Q: What surface does this nanobody cover on its target, a YdhG-like domain-containing protein from Bacillota?

Target: MMKTEFKSVDQYIENCPPEQQAVLREVRKIIHDTIPEAQEKISYDMPTFELFGGNVIHFAANKAHLGIYPGAAAIVAFAEKLSVYKTTKGAIQIPYTEPLPKQLIEEITEFCAHEREEKYKNKKR

Starting nanobody: EVQLVESGGGLVQAGGSLRLSCVASGITISDDFVAWYRQPPGNERDWVATIIDENTRYADSVKGRFTVSRDNAKNTLYLQMNSLEPEDTATYYCWDYDDDIWGQGTLVTVSS

Modelled complex:
Amino acid sequence: MMKTEFKSVDQYIENCPPEQQAVLREVRKIIHDTIPEAQEKISYDMPTFELFGGNVIHFAANKAHLGIYPGAAAIVAFAEKLSVYKTTKGAIQIPYTEPLPKQLIEEITEFCAHEREEKYKNKKR
Amino acid sequence: EVQLVESGGGLVQAGGSLRLSCVASGITISDDFVAWYRQPPGNERDWVATIIDENTRYADSVKGRFTVSRDNAKNTLYLQMNSLEPEDTATYYCWDYDDDIWGQGTLVTVSS
């Protein structure tokens, strides 16, 4: 098990600058409402949603942007819809000056949850 | 073929400095979410430092002593470690979130 600096998503958010806390609570709510069965934890020192004992999606506060970390398959699958944002191979960068794209985050979260479930089913076989 | 390779570990006296390197091959780590972790002997792997784009973060235990950086031209992540203490003794790993890969580790031993 990896040792983490924060024990919970609540603690993580409370340690962020106040101006970032609203957007962090907003993305947390969007993801939670999309996959309400998921467990929250801290993984890789980031807020994380977990299903079937594995990570589904992460988010984190950065200096100038909210980071969403759905993994490379999601970035590829949603490349066209993500064209208005800066992305890396596995991450989405949403400037704090822009509103969160709620529907897109919901779609990506559903994709990641489905992938996690499929990996779990294949492992059971 | 795809790998991260750490180097620069070794034996150093308390108060000394080391610079660790993590060289990527088969992938590009420019602008990736990359991090250093360390595993003290007999313990779990601890987060040390993260660099995402231009942003850096540090564990409280190393803040002010360690500096993470990267050289995109060399496809290399660095960890500059100053004012080393025996408690910094660990195997140090680099990790690339975007490609979900770890290096093999480089051992740092700090003697009193």

A: It covers strands carrying M46, H58 and Y69, and nearby loops carrying Y44, D45, N62 and K89. Numbering runs sequentially along each chain, without an antibody scheme. Every structure and binding outcome here is computed rather than measured.

Q: Does the nanobody's CDR2 mutation E54D retain, exceed or fall short of the starting design's binding?

A: It is predicted to retain it. Neither acid makes a steady target contact, which may be why shortening it matters little. The starting design remains the baseline.

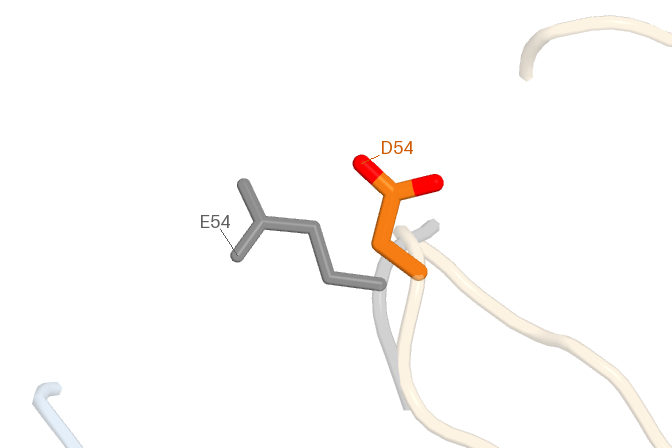
E54D, with no target residue near enough to draw; close-ups show old side chains in gray, new ones in orange and target residues in blue. The close-ups each come from a single predicted structure, whose polar contacts are dashed; the text counts only contacts that most of the models share.

Q: What is the outcome of D98M in CDR3?

A: Impaired predicted binding. D98 only grazes the target's A72, K89 and G90, yet the methionine variant cannot be placed confidently. Losing an acid near K89 may contribute.

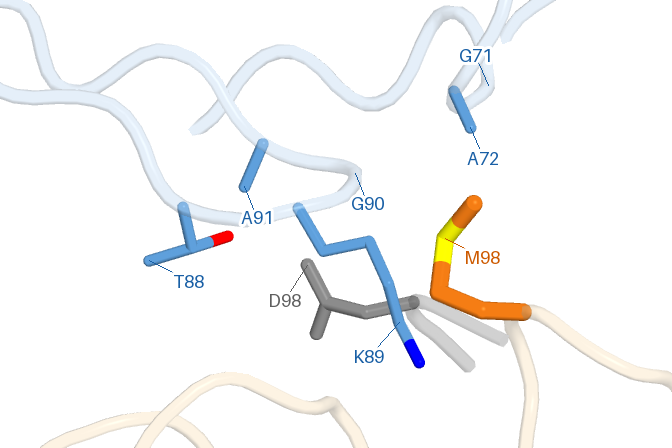
D98M beside the target's A72, K89 and G90.

Q: Do A59Y, Y97I and D99Q together raise, lower or preserve binding?

A: They are predicted to lower it, leaving no reliable pose. A59 has no steady contact, but Y97 rests on the target's H58 and D99 forms a salt bridge with its K89. Removing that ring or charge could hurt, though neither change is isolated.

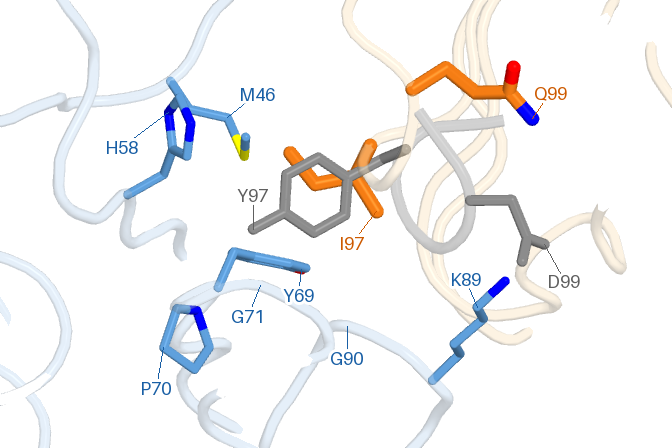
Y97I and D99Q near the target's H58 and K89.

Q: Is the nanobody a worse binder after N55S in CDR2?

A: No, it is predicted to bind better. Asparagine lies against the target's N62, whereas serine just brushes N62 and K63. The nanobody's D53 gains a hydrogen bond to the target's H65, so the benefit may be indirect. This becomes the baseline.

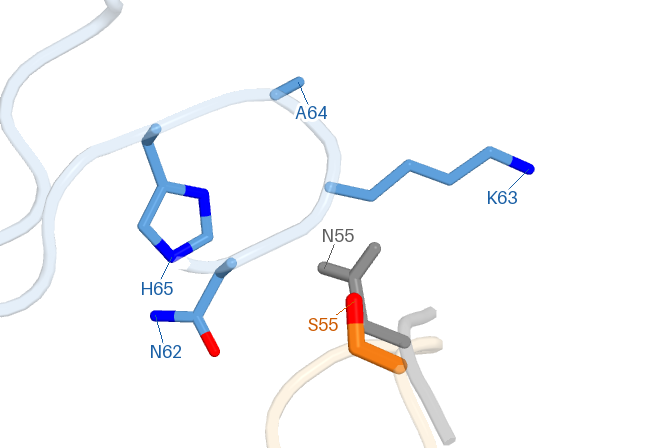
N55S beside the target's N62, K63 and H65.

Q: Does I52V in CDR2 reduce binding?

A: No, predicted binding increases greatly. Isoleucine contacts the target's Y69, while valine, one carbon smaller, nestles against both M46 and Y69. The pose shifts, and the nanobody's Y37 and D53 gain hydrogen bonds to the target's Y44 and N62, respectively. Less bulk seems to allow closer seating. The baseline now includes N55S and I52V.

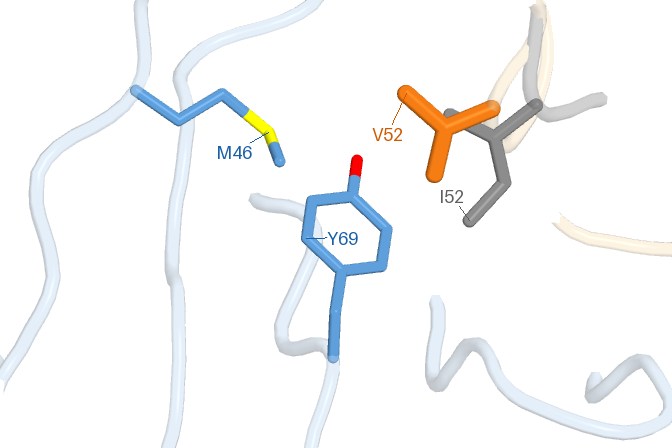
I52V against the target's M46 and Y69.

Q: How would T50M, V52M and D53W change engagement with the target?

A: They greatly weaken modelled engagement. M50 reaches the target's D45, and M52 trades M46 and Y69 for N62. W53 touches many residues but loses aspartate's hydrogen bonds to the target's N62, H65, Y69 and Q93. The pose moves and CDR1 loses contacts with K89. The combined bulk may be too much.

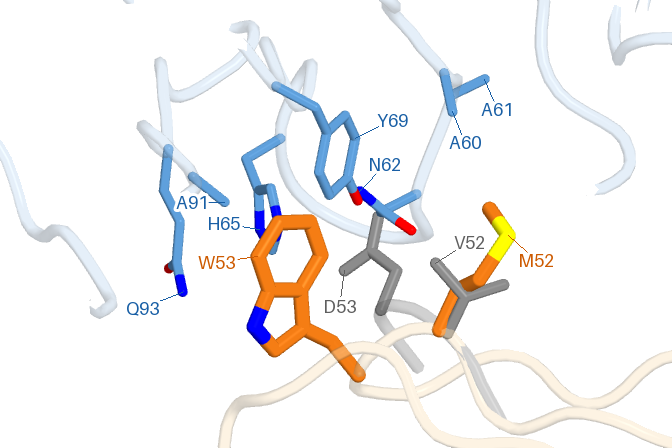
D53W and V52M near the target's N62, H65, Y69 and Q93.

Q: How does D31Y in CDR1 measure up to the baseline?

A: It falls far short in the prediction. Aspartate sits against the target's T88, while tyrosine finds no steady partner. The nanobody shifts, and its T28 and D32 lose their bonds to the target's K89, suggesting that position 31 helps seat this loop.

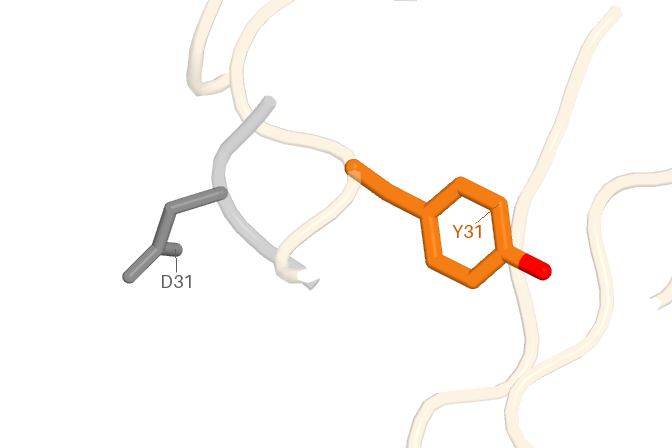
D31Y, with no target residue near enough to draw.

Q: What is the outcome of F33M, also in CDR1?

A: Severely impaired predicted binding. Phenylalanine lies against the target's Y44 and M46, while methionine contacts M46 and Y69 in a shifted pose. The nanobody's Y37 also loses Y44. A flexible chain probably supports this patch less well than a flat ring.

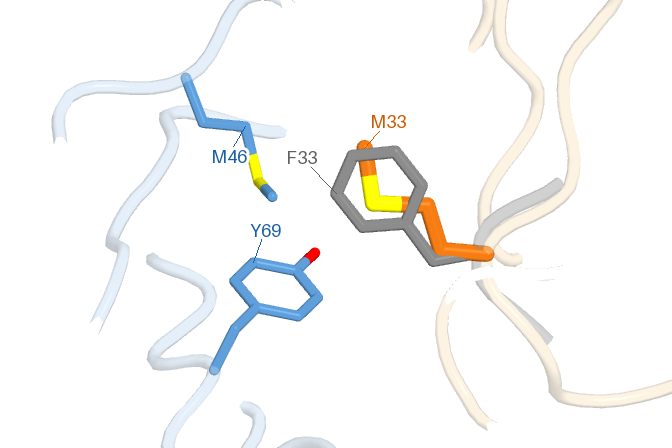
F33M beside the target's M46 and Y69.

Q: Does D53L raise, lower or preserve binding?

A: It sharply lowers predicted binding. Leucine touches the target's T88 and Q93, but its side chain cannot replace aspartate's hydrogen bonds, and the pose changes. Together with the tryptophan variant, this suggests that the site needs a polar partner.

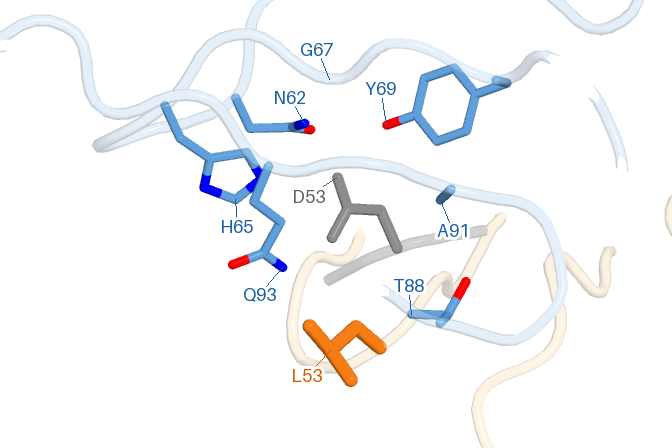
D53L among the target's N62, H65, Y69, T88 and Q93.

Q: Is the nanobody a worse binder after D31E, S55N and R57N?

A: No, it is expected to bind better. The longer E31 keeps the target's T88 and adds a salt bridge to K86. The restored N55 hydrogen-bonds to the target's N62 and A61 backbone. N57 bonds to the backbone of the target's Y44, where arginine used that of D45. The nanobody's E54 also gains bonds to the target's N62 and K63. No single mutation can take the credit, and all three enter the baseline.

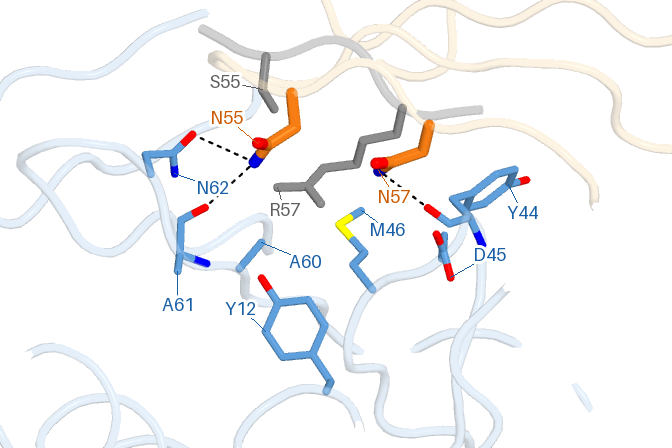
R57N and S55N near the target's Y44, D45, A61 and N62.

Q: Does S30E in CDR1 reduce binding?

A: No, predicted binding holds. Neither residue steadily touches the target, so the added charge apparently finds no partner. The baseline keeps serine.

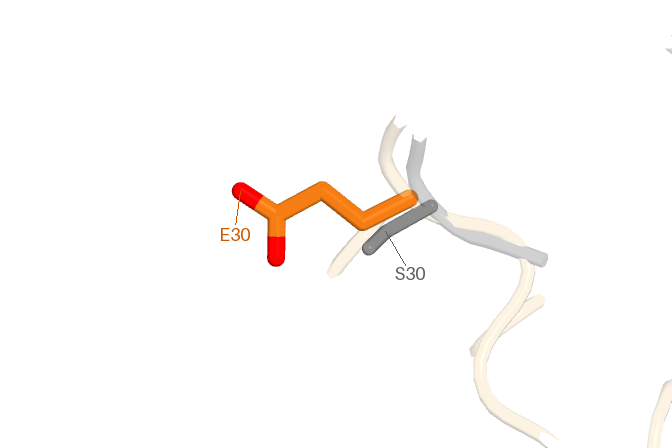
S30E, with no target residue near enough to draw.

Q: How would V52I change engagement?

A: It weakens modelled engagement. Both residues contact the target's M46 and Y69, so local contacts do not explain it, although the nanobody's D60 loses a backbone hydrogen bond to the target's E5. Valine is now favored over isoleucine in two backgrounds.

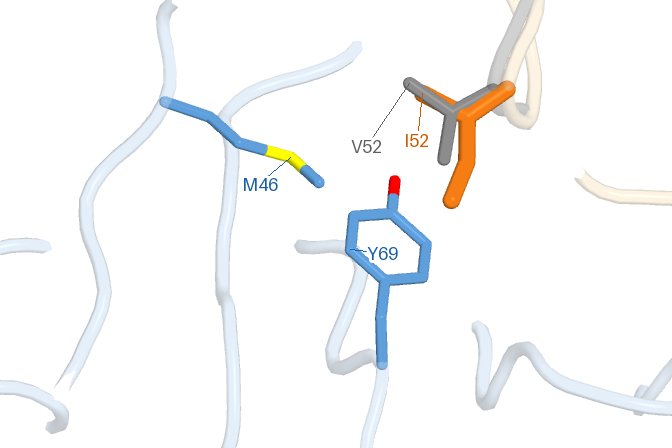
V52I against the target's M46 and Y69.

Q: Does W95R in CDR3 retain, exceed or fall short of the baseline's binding?

A: It is predicted to fall far short. Both side chains only skim the target's Y44, yet CDR2 loses contacts with the target's H65 and A61. Tryptophan may support the nanobody's own shape, though the contacts cannot establish that.

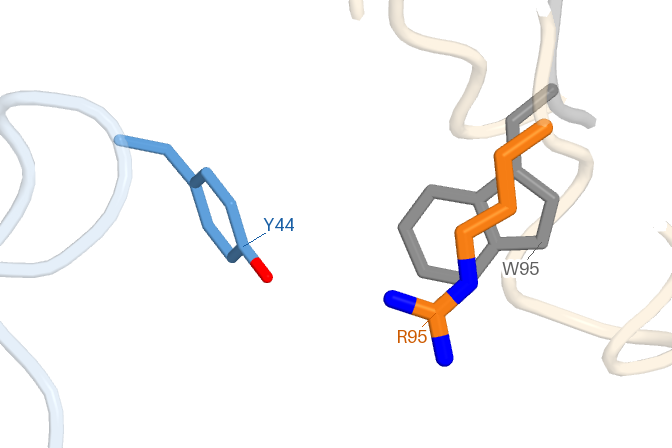
W95R near the target's Y44.

Q: What is the outcome of A59V in CDR2?

A: Essentially unchanged predicted binding. Either residue makes only glancing contact with the target's E5, so there seems to be room but little to gain. The baseline keeps alanine.

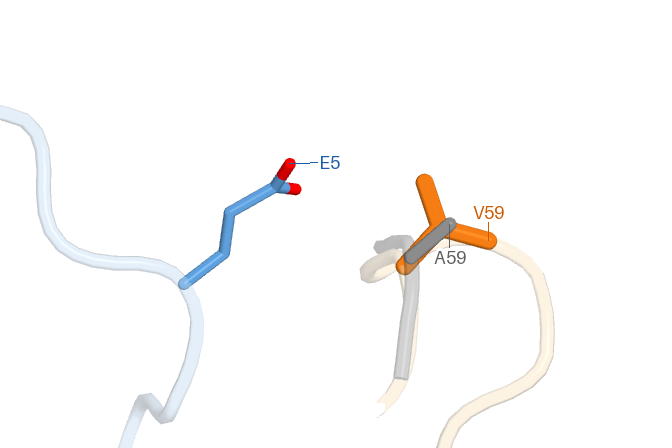
A59V near the target's E5.

Q: Do T28Y, E54D and W95T raise, lower or preserve binding?

A: They greatly lower predicted binding, and the pose becomes uncertain. In the baseline, T28 bonds through its backbone to the target's K89, E54 engages its N62, K63 and H65, and W95 grazes its Y44. E54D was neutral when that position had no steady contact, but need not be now. The three effects cannot be separated.

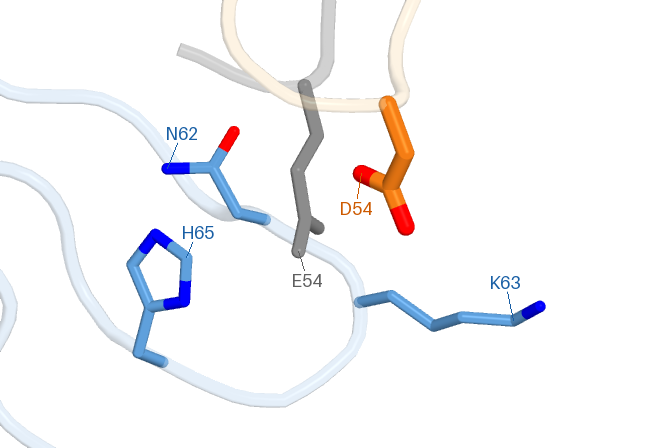
E54D beside the target's N62, K63 and H65.

Q: Is the nanobody a worse binder after T28I, D32Y and F33W?

A: Yes, it is predicted to bind worse. I28 loses the backbone bond to the target's K89, and Y32 touches that lysine without aspartate's salt bridge. W33 keeps the target's Y44 and M46 and adds H58, but the nanobody's E31 loses its bridge to K86. The lost charge pairs plausibly outweigh the extra contact.

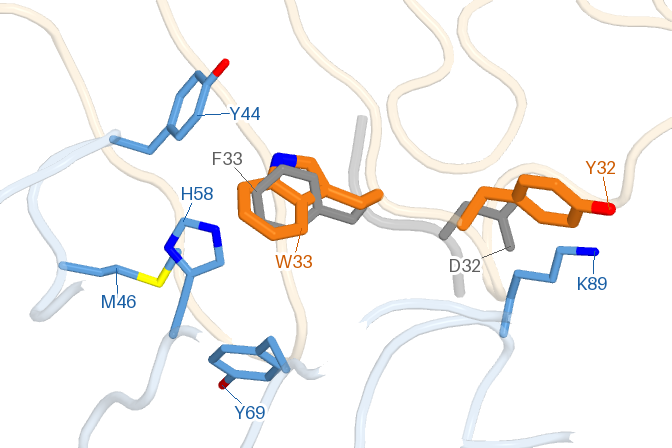
F33W and D32Y near the target's Y44, M46, H58 and K89.

Q: Does N57Y reduce binding?

A: Yes, it greatly reduces predicted binding. Tyrosine lies against the target's Y44, D45 and M46 but loses asparagine's hydrogen bond to the Y44 backbone. The nanobody's V52 also loses M46, suggesting that the ring disturbs the surrounding fit.

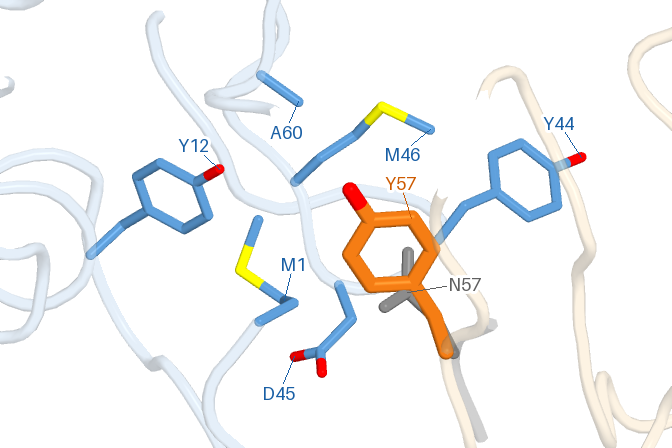
N57Y beside the target's Y44, D45 and M46.

Q: Which design comes out best overall?

A: The baseline carrying D31E, I52V and R57N, with position 55 back to asparagine. Its modelled interface is confident, and its predicted binding is far better than the start's.

Final nanobody: EVQLVESGGGLVQAGGSLRLSCVASGITISEDFVAWYRQPPGNERDWVATIVDENTNYADSVKGRFTVSRDNAKNTLYLQMNSLEPEDTATYYCWDYDDDIWGQGTLVTVSS

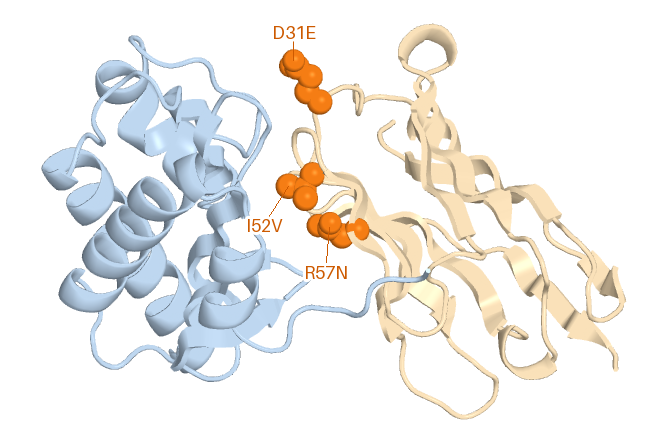
The final complex, with the target pale blue, the nanobody pale orange and side chains that differ from the start as orange spheres.

Q: What does this target want from a binder?

A: The predictions favor a closely fitted hydrophobic patch with polar partners around it. The nanobody's aromatic F33 and compact V52 cover the target's Y44, M46 and Y69, with framework Y37 and W47 also meeting Y44.

In CDR2, they favor D53 for its hydrogen bonds to the target's N62, H65, Y69 and Q93, and a small amide at 57 for the Y44 backbone. E54 and N55 add bonds around N62, although serine at 55 does better in an earlier background.

The target's lysines appear to suit acids, with E31 pairing with K86, and D32, D98 and D99 gathering around K89. The nanobody's Y97 hydrogen-bonds to the target's H58, and W95 is worth keeping despite its slight contact.

Positions 30 and 59 tolerate the single mutations tried. The predictions argue against extra bulk at 52, hydrophobic replacements at 53 or 98, tyrosine at 31 or 57, methionine at 33, arginine at 95, and trading hydrogen bonds or salt bridges for more surface contact.